# Design review: a minibinder against a Flavobacteriales histidine phosphatase family protein

The starting design was a 64-residue minibinder that laid two helices against a largely helical face of its target, a histidine phosphatase family protein from Flavobacteriales. All structures and binding changes described here were predicted by a computational model, not measured.

Target sequence: MILHLLRHAKTEKYAVSGKDFDRNLAEKGLLQLHCLKEFFAKEKMCVFSLFVSAANRTIQTAAGVFPDAHQHIYNELYLADGSRLLKFVNALQTKEDIFLIGHNEGISEFASLLIGESVHLQTSGYVAIEFSCENSAEISSQTGRIIKVFRPEILT

Starting binder sequence: SVEEFKAIAEMLFAMARNATKAQYEPAIALLKAFVKRHQSREELRKEVKKAYRFINELESKMDP

Predicted complex (target, then binder):
Amino acid sequence: MILHLLRHAKTEKYAVSGKDFDRNLAEKGLLQLHCLKEFFAKEKMCVFSLFVSAANRTIQTAAGVFPDAHQHIYNELYLADGSRLLKFVNALQTKEDIFLIGHNEGISEFASLLIGESVHLQTSGYVAIEFSCENSAEISSQTGRIIKVFRPEILT
Amino acid sequence: SVEEFKAIAEMLFAMARNATKAQYEPAIALLKAFVKRHQSREELRKEVKKAYRFINELESKMDP
Repeated sequence: MILHLLRHAKTEKYAVSGKDFDRNLAEKGLLQLHCLKEFFAKEKMCVFSLFVSAANRTIQTAAGVFPDAHQHIYNELYLADGSRLLKFVNALQTKEDIFLIGHNEGISEFASLLIGESVHLQTSGYVAIEFSCENSAEISSQTGRIIKVFRPEILT
Repeated sequence: SVEEFKAIAEMLFAMARNATKAQYEPAIALLKAFVKRHQSREELRKEVKKAYRFINELESKMDP
């Protein structure tokens, strides 16, 4: 089965509210989403199970690249670390491929844990990880293989 | 470039058209930022007007 990991696009430094949770995508972040949307269209990406942190920036990222996909929004994904993300994925107990949109450092920690090598995701950074298991309950550390990587050229 | 900003606008319109209840506020925030950045740009006048329309539609859905 395949696990797709995407770090949210570039954000404004601050929210009007002063809360990190409320920070919105910056205009450069929207340009990154345009590039991602084109990449996923070229790859004929099909998203059946889309899981998104409840922060504005992750919801906005998901809506920008997959406007027709249903978002499964979870507060517990907000700034979750790598081990918490593994527990979340294991608890899903699904046979469907999973698309997860989250935050650093947790999403890079998660990719690194699954591969057994250091992986760093930049804003709008994407990695697809393949596992030999057929159920997400069986996804475990050091059992994943990277099959695809993409990042927009508008990186700063 | 103007072409890139028009592409962003179309992405925001798709986001607004397909928004569910949890997505209304996040979508409105981006549409308002687009208007603020581009409201004086003649080349984007149509996109700015359409952004206002979507803002009004989404806000009315939040406050029935």

On binder helix 1, Ile8 rested against target Leu30 and Leu31, Leu12 against target Leu30, and Met11 against target Leu33, His34 and Gly64. Binder Glu4, Phe5, Ala7 and Met15 flanked them. From helix 2, Gln23, Pro26 and Leu30 met target Ile59, Asn56 and Gln60, respectively, while binder Arg37 and His38 made polar contacts with target Glu27.

Each step mutated the binder, starting from the best design so far, and was judged against that design.

## Step 1: I8W

Binder Ile8, which lay against target Leu30 and Leu31, became tryptophan. The variant was expected to be a much weaker binder. It could not be placed reliably on the target, perhaps because the indole was too large to fit between the helices.

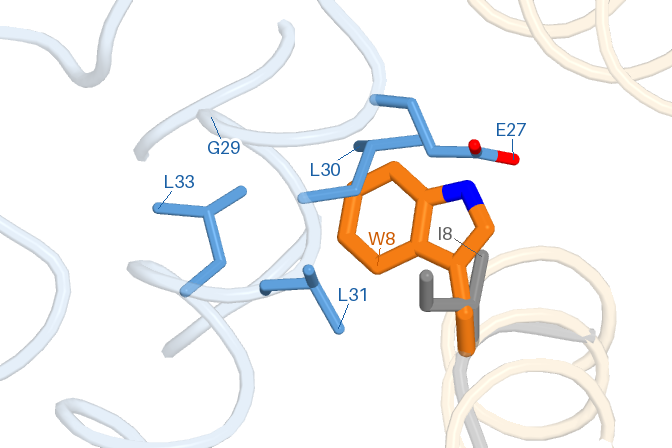
I8W laid onto the earlier pose near target Glu27, Leu30 and Leu31, with the old side chain gray, the new one orange and target residues blue. Only one of the repeated predictions is pictured each time, with dashes for its possible hydrogen bonds; the text counts only contacts that most of the models share.

## Step 2: L30Y

On binder helix 2, tyrosine replaced Leu30, which had touched target Gln60. A much weaker binder was predicted. The tyrosine met target Asn24 and hydrogen-bonded to the backbone of target Leu25. Contacts shifted elsewhere too: binder Glu10 gained polar links to target His34 and Lys37, while binder Phe5 and Met15 lost their packing. The larger ring may have disturbed how both helices sat.

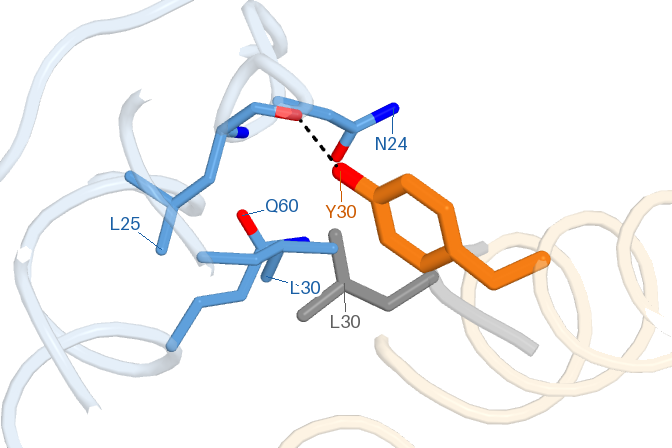
L30Y beside target Asn24, Leu25 and Gln60.

## Step 3: L30E

The same binder leucine, next to target Gln60, was changed to glutamate. This too was expected to be a far weaker binder. No dependable pose emerged, possibly reflecting the cost of partly burying a charge in place of a hydrocarbon.

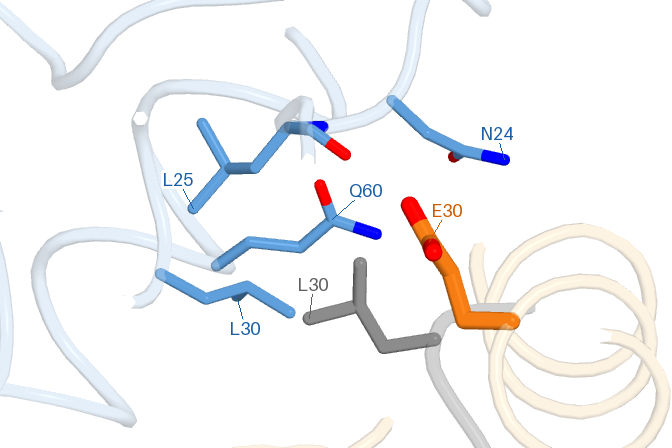
L30E with target Asn24, Leu25 and Gln60.

## Step 4: E4W

Early in binder helix 1, Glu4 leaned on target Leu31 and was exchanged for tryptophan. The prediction was for a much weaker binder. Tryptophan kept that contact and also reached target Cys35, so the contacts did not explain the loss.

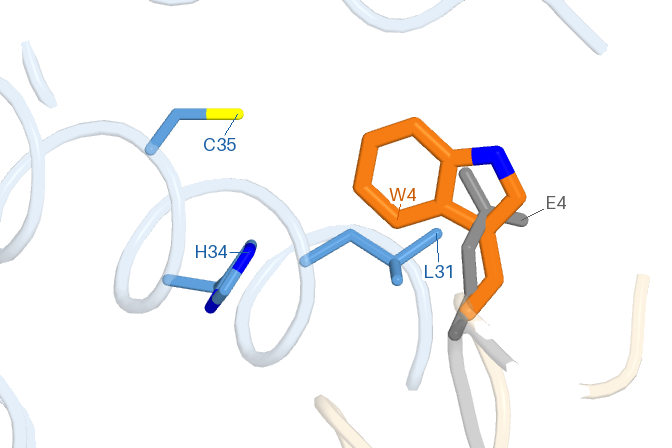
E4W near target Leu31, His34 and Cys35.

## Step 5: I8L + L30M

Binder Ile8, on target Leu30 and Leu31, became leucine, while binder Leu30, on target Gln60, became methionine. Together they were expected to make a far weaker binder, with no reliable placement. Both mutations preserved hydrophobicity, suggesting that shape mattered, but neither could be blamed individually.

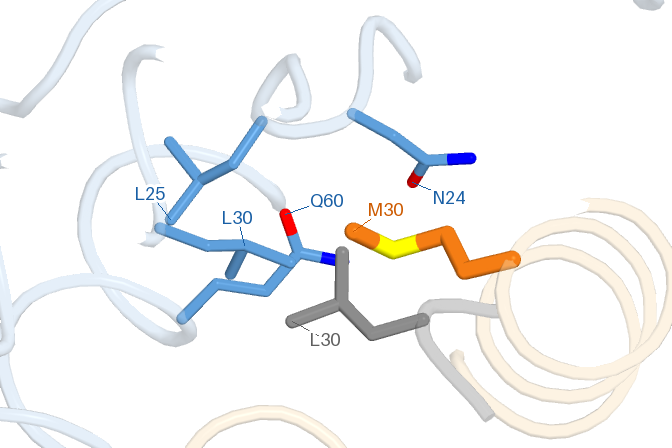
The L30M mutation near target Asn24, Leu25 and Gln60.

## Step 6: F5V + I8V

Valine replaced both binder Phe5, which touched target Glu27, and binder Ile8, which touched target Leu30 and Leu31. The result was expected to be a weaker binder. Val8 retained both leucine contacts, whereas Val5 only grazed the glutamate. Reduced packing at either position could have been responsible.

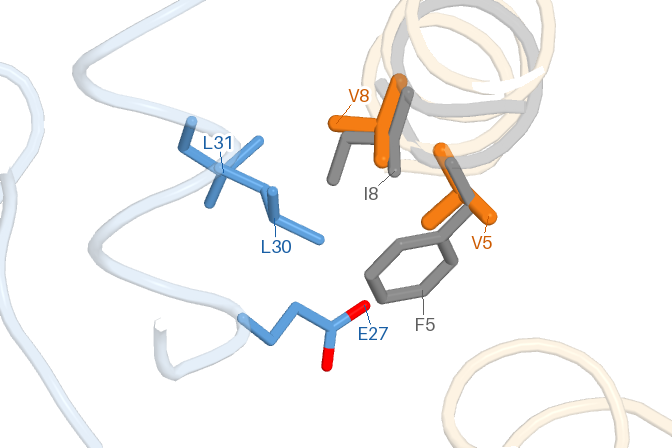
F5V + I8V facing target Glu27, Leu30 and Leu31.

## Step 7: M11V

Binder Met11, seated among target Leu33, His34 and Gly64, was shortened to valine. This was expected to be a stronger binder and became the best design so far. Valine kept those neighbours, while binder Ile8 gained contact with target Glu27 and binder Leu30 with target Leu25. A compact, branched side chain probably filled the site while letting the helices settle more snugly.

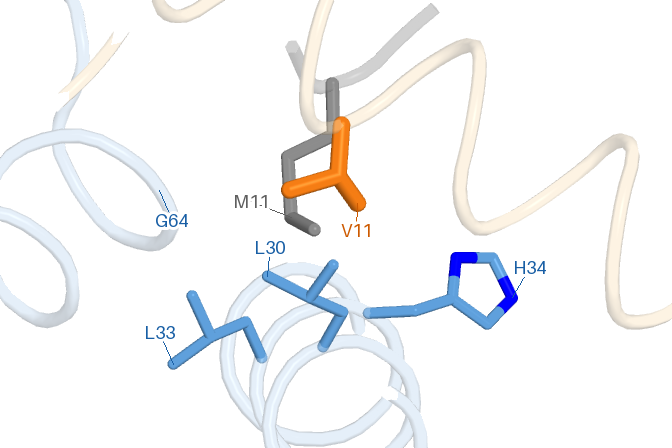
M11V among target Leu33, His34 and Gly64.

## Step 8: V11A

The new binder Val11, against target Leu33, His34 and Gly64, was trimmed to alanine. A much weaker binder was expected, and its position on the target was uncertain. A lone methyl group probably left the site underfilled. Valine stayed.

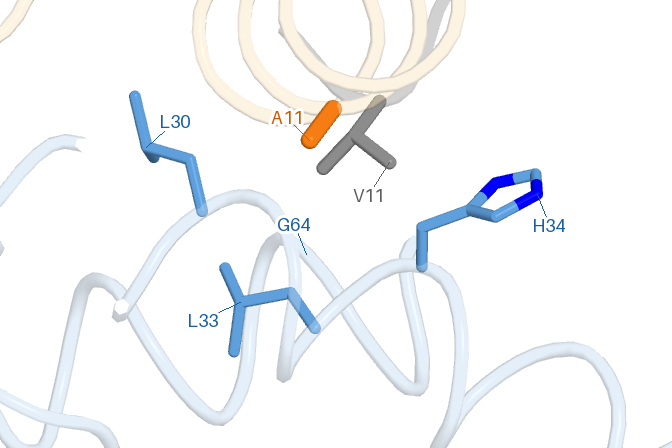
V11A with target Leu33, His34 and Gly64.

## Step 9: N18H

Farther along binder helix 1, Asn18 touched target Pro67 and was mutated to histidine. The prediction favored this as a stronger binder, so N18H was carried forward with M11V. Histidine contacted both Pro67 and Asp68, suggesting that its ring covered more of this target loop than the amide had.

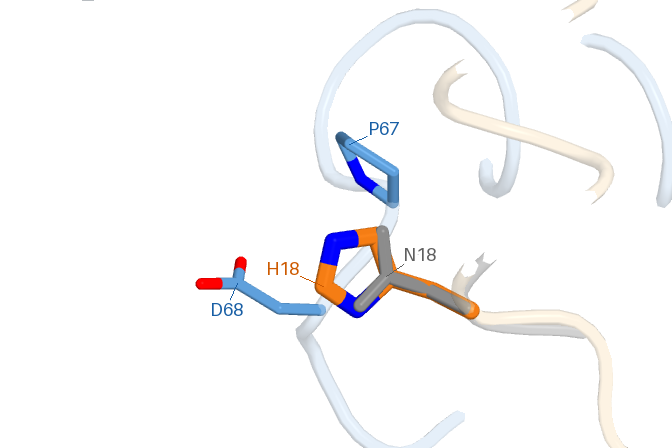
N18H beside target Pro67 and Asp68.

## Step 10: A29Q

Binder Ala29, on helix 2 and only brushing target Asn24, became glutamine. Predicted binding was essentially unchanged, and alanine was kept. Glutamine lay against target Asn24 and hydrogen-bonded to it and to target Asn56, while binder Val11 lost contact with target Gly64. The new bonds may only have repaid the cost of displacing water.

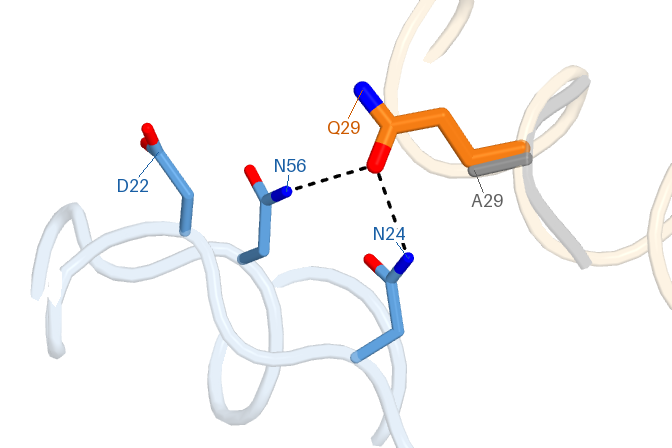
A29Q near target Asp22, Asn24 and Asn56.

## Step 11: A22P

Proline replaced binder Ala22, which scarcely reached target Ile59 and Ile73. The variant was expected to be about as strong a binder and was not adopted. Proline made fuller contact with target Ile73, apparently to little effect. Its location near the start of helix 2 probably made it tolerable.

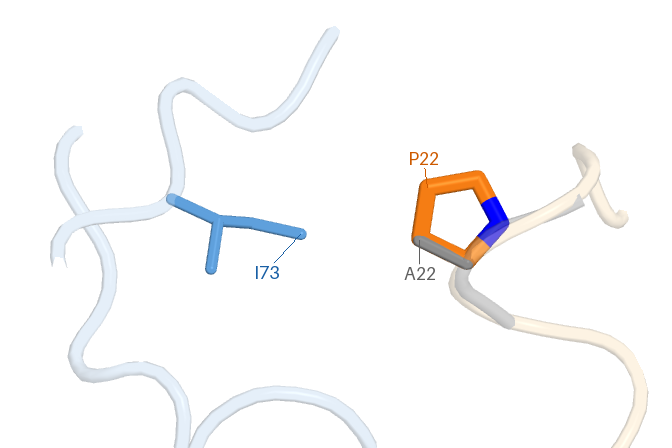
A22P next to target Ile73.

## Step 12: I8Y

Binder Ile8, now touching target Glu27, Leu30 and Leu31, was changed to tyrosine. The expectation was a far weaker binder, and no trustworthy pose was found. As with tryptophan, an aromatic ring seemed too bulky for this spot.

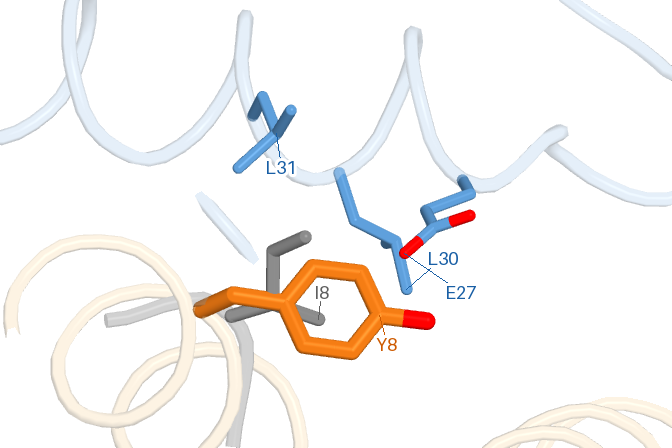
I8Y with target Glu27, Leu30 and Leu31.

## Step 13: R37A

On binder helix 2, Arg37 formed salt bridges with target Glu12 and Glu27. Replacing it with alanine was expected to give a weaker binder. Both bridges vanished, leaving only a glancing contact with target Glu27. The acidic pair probably favored a long, positively charged partner.

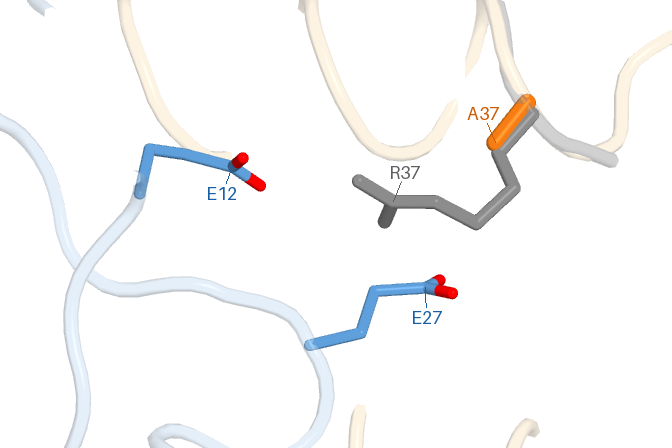
R37A opposite target Glu12 and Glu27.

## Step 14: V11T + A14G

Binder Val11, among target Leu33, His34 and Gly64, became threonine, and binder Ala14, on target Pro67, became glycine. The pair was predicted to make a much weaker binder. Threonine kept only target Leu33 and glycine hardly reached the proline, although binder Met15 picked up target Gly64. A hydroxyl in a hydrophobic site, a helix loosened by glycine, or both could have been the cause.

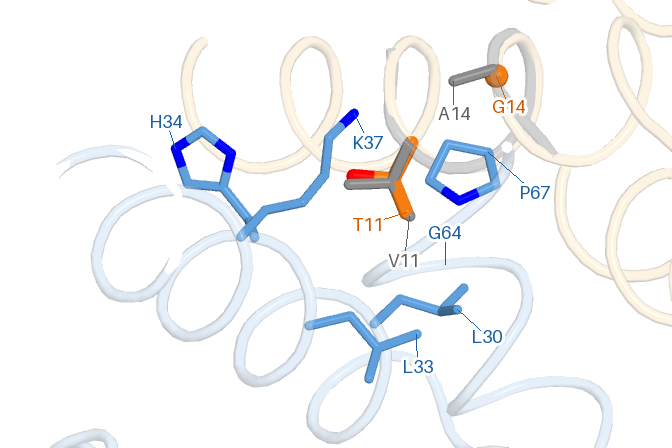
V11T + A14G near target Leu33, His34, Gly64 and Pro67.

## Step 15: A14I

Binder Ala14, resting on target Pro67, was enlarged to isoleucine. This was expected to be a weaker binder. The proline contact survived, but binder Val11 lost target Gly64, binder Met15 gained target Gln60 and Gly64, and binder His18 traded packing against target Asp68 for a hydrogen bond. The added bulk may have nudged helix 1 into a poorer fit.

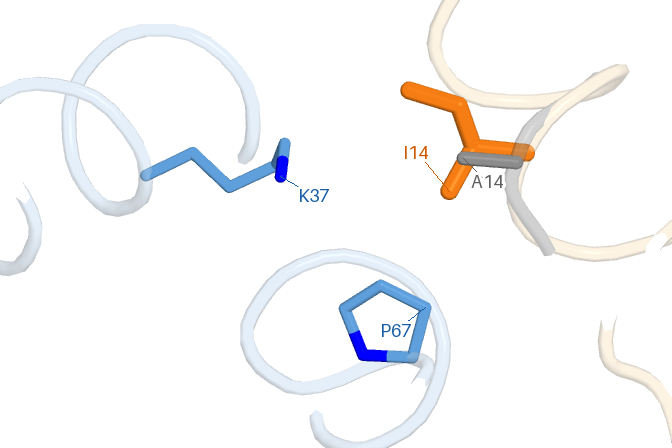
A14I beside target Lys37 and Pro67.

## Step 16: A14P + P64Q

Binder Ala14, against target Pro67, became proline, and the binder's terminal Pro64, which had no consistent target contact, became glutamine. A stronger binder was expected, and both mutations joined the best design so far. Pro14 lay against target Pro67, binder Glu10 gained a hydrogen bond to target His34, and binder Phe5 lost contact with target Glu27. Proline usually strains a helix, but here it may have adjusted the fit. Its location made it the likelier contributor, though neither mutation was tested alone.

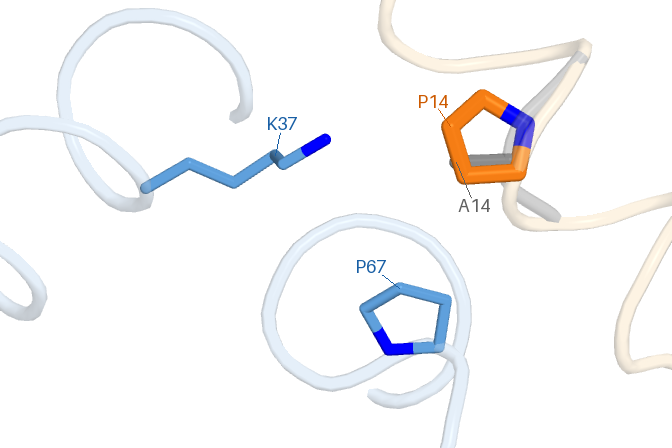
The A14P mutation beside target Lys37 and Pro67.

## Step 17: A29Q

Glutamine again replaced binder Ala29, which now lightly touched target Asn24 and Gln60. The variant was expected to be a comparable binder and was set aside. The packing against target Asn24 and hydrogen bonds to target Asn24 and Asn56 returned, this time with no loss elsewhere, suggesting that they offered little net benefit.

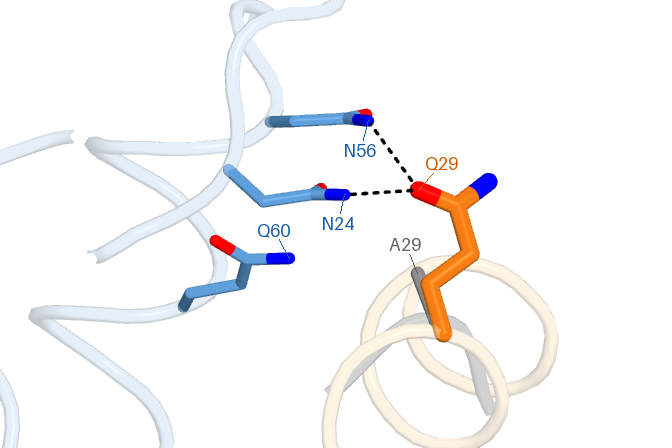
A29Q with target Asn24, Asn56 and Gln60.

## Step 18: P14E

Binder Pro14, in contact with target Pro67, was changed to glutamate. The prediction pointed to a weaker binder. Glutamate still touched the target proline, and binder Phe5 and Leu30 gained contacts with target Glu27 and Leu30, respectively, but binder Glu10 lost its hydrogen bond to target His34. Since binder Gln64 remained, position 14 itself mattered, plausibly because a compact, nonpolar residue suited it.

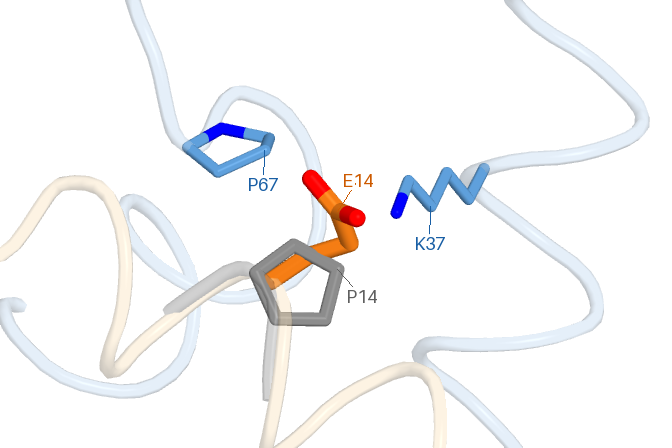
P14E near target Lys37 and Pro67.

## The resulting design

The best design overall came from step 16 and carried M11V + A14P + N18H + P64Q. It was expected to be a much stronger binder than the starting design, and its interface was predicted with confidence.

Final binder sequence: SVEEFKAIAEVLFPMARHATKAQYEPAIALLKAFVKRHQSREELRKEVKKAYRFINELESKMDQ

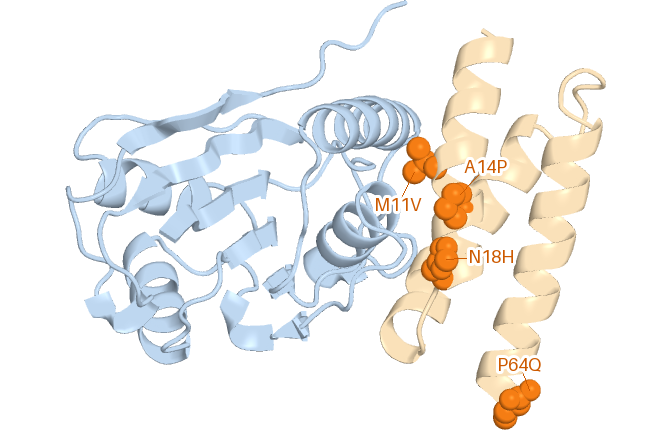
The whole final complex, with the target pale blue, the binder pale orange and side chains that differ from the start as orange spheres.

## What this target wants from a binder

The predictions favored a closely fitted hydrophobic core against target Leu30, Leu31, Leu33 and His34, built from binder Ile8 and Val11 with Leu12 alongside. Isoleucine did best at position 8, and valine outperformed both methionine and alanine at 11. Toward the target's Pro67 and Asp68 loop, they favored binder His18 and a compact residue at 14, with proline, accompanied by Gln64, doing best.

On binder helix 2, the predictions preferred Leu30 against target Leu25 and Gln60, and a positive Arg37 bridging target Glu12 and Glu27. Binder Gln23, Pro26 and His38 also contacted the target but, like Leu12, were never varied.

The predictions argued against aromatic substitutions at binder positions 4, 8 and 30, glutamate at 14 or 30, isoleucine at 14, and alanine at 11 or 37. Extra contacts alone were a poor guide: those at 22 and 29 left predicted binding about the same, and tryptophan at 4 touched more of the target while faring far worse.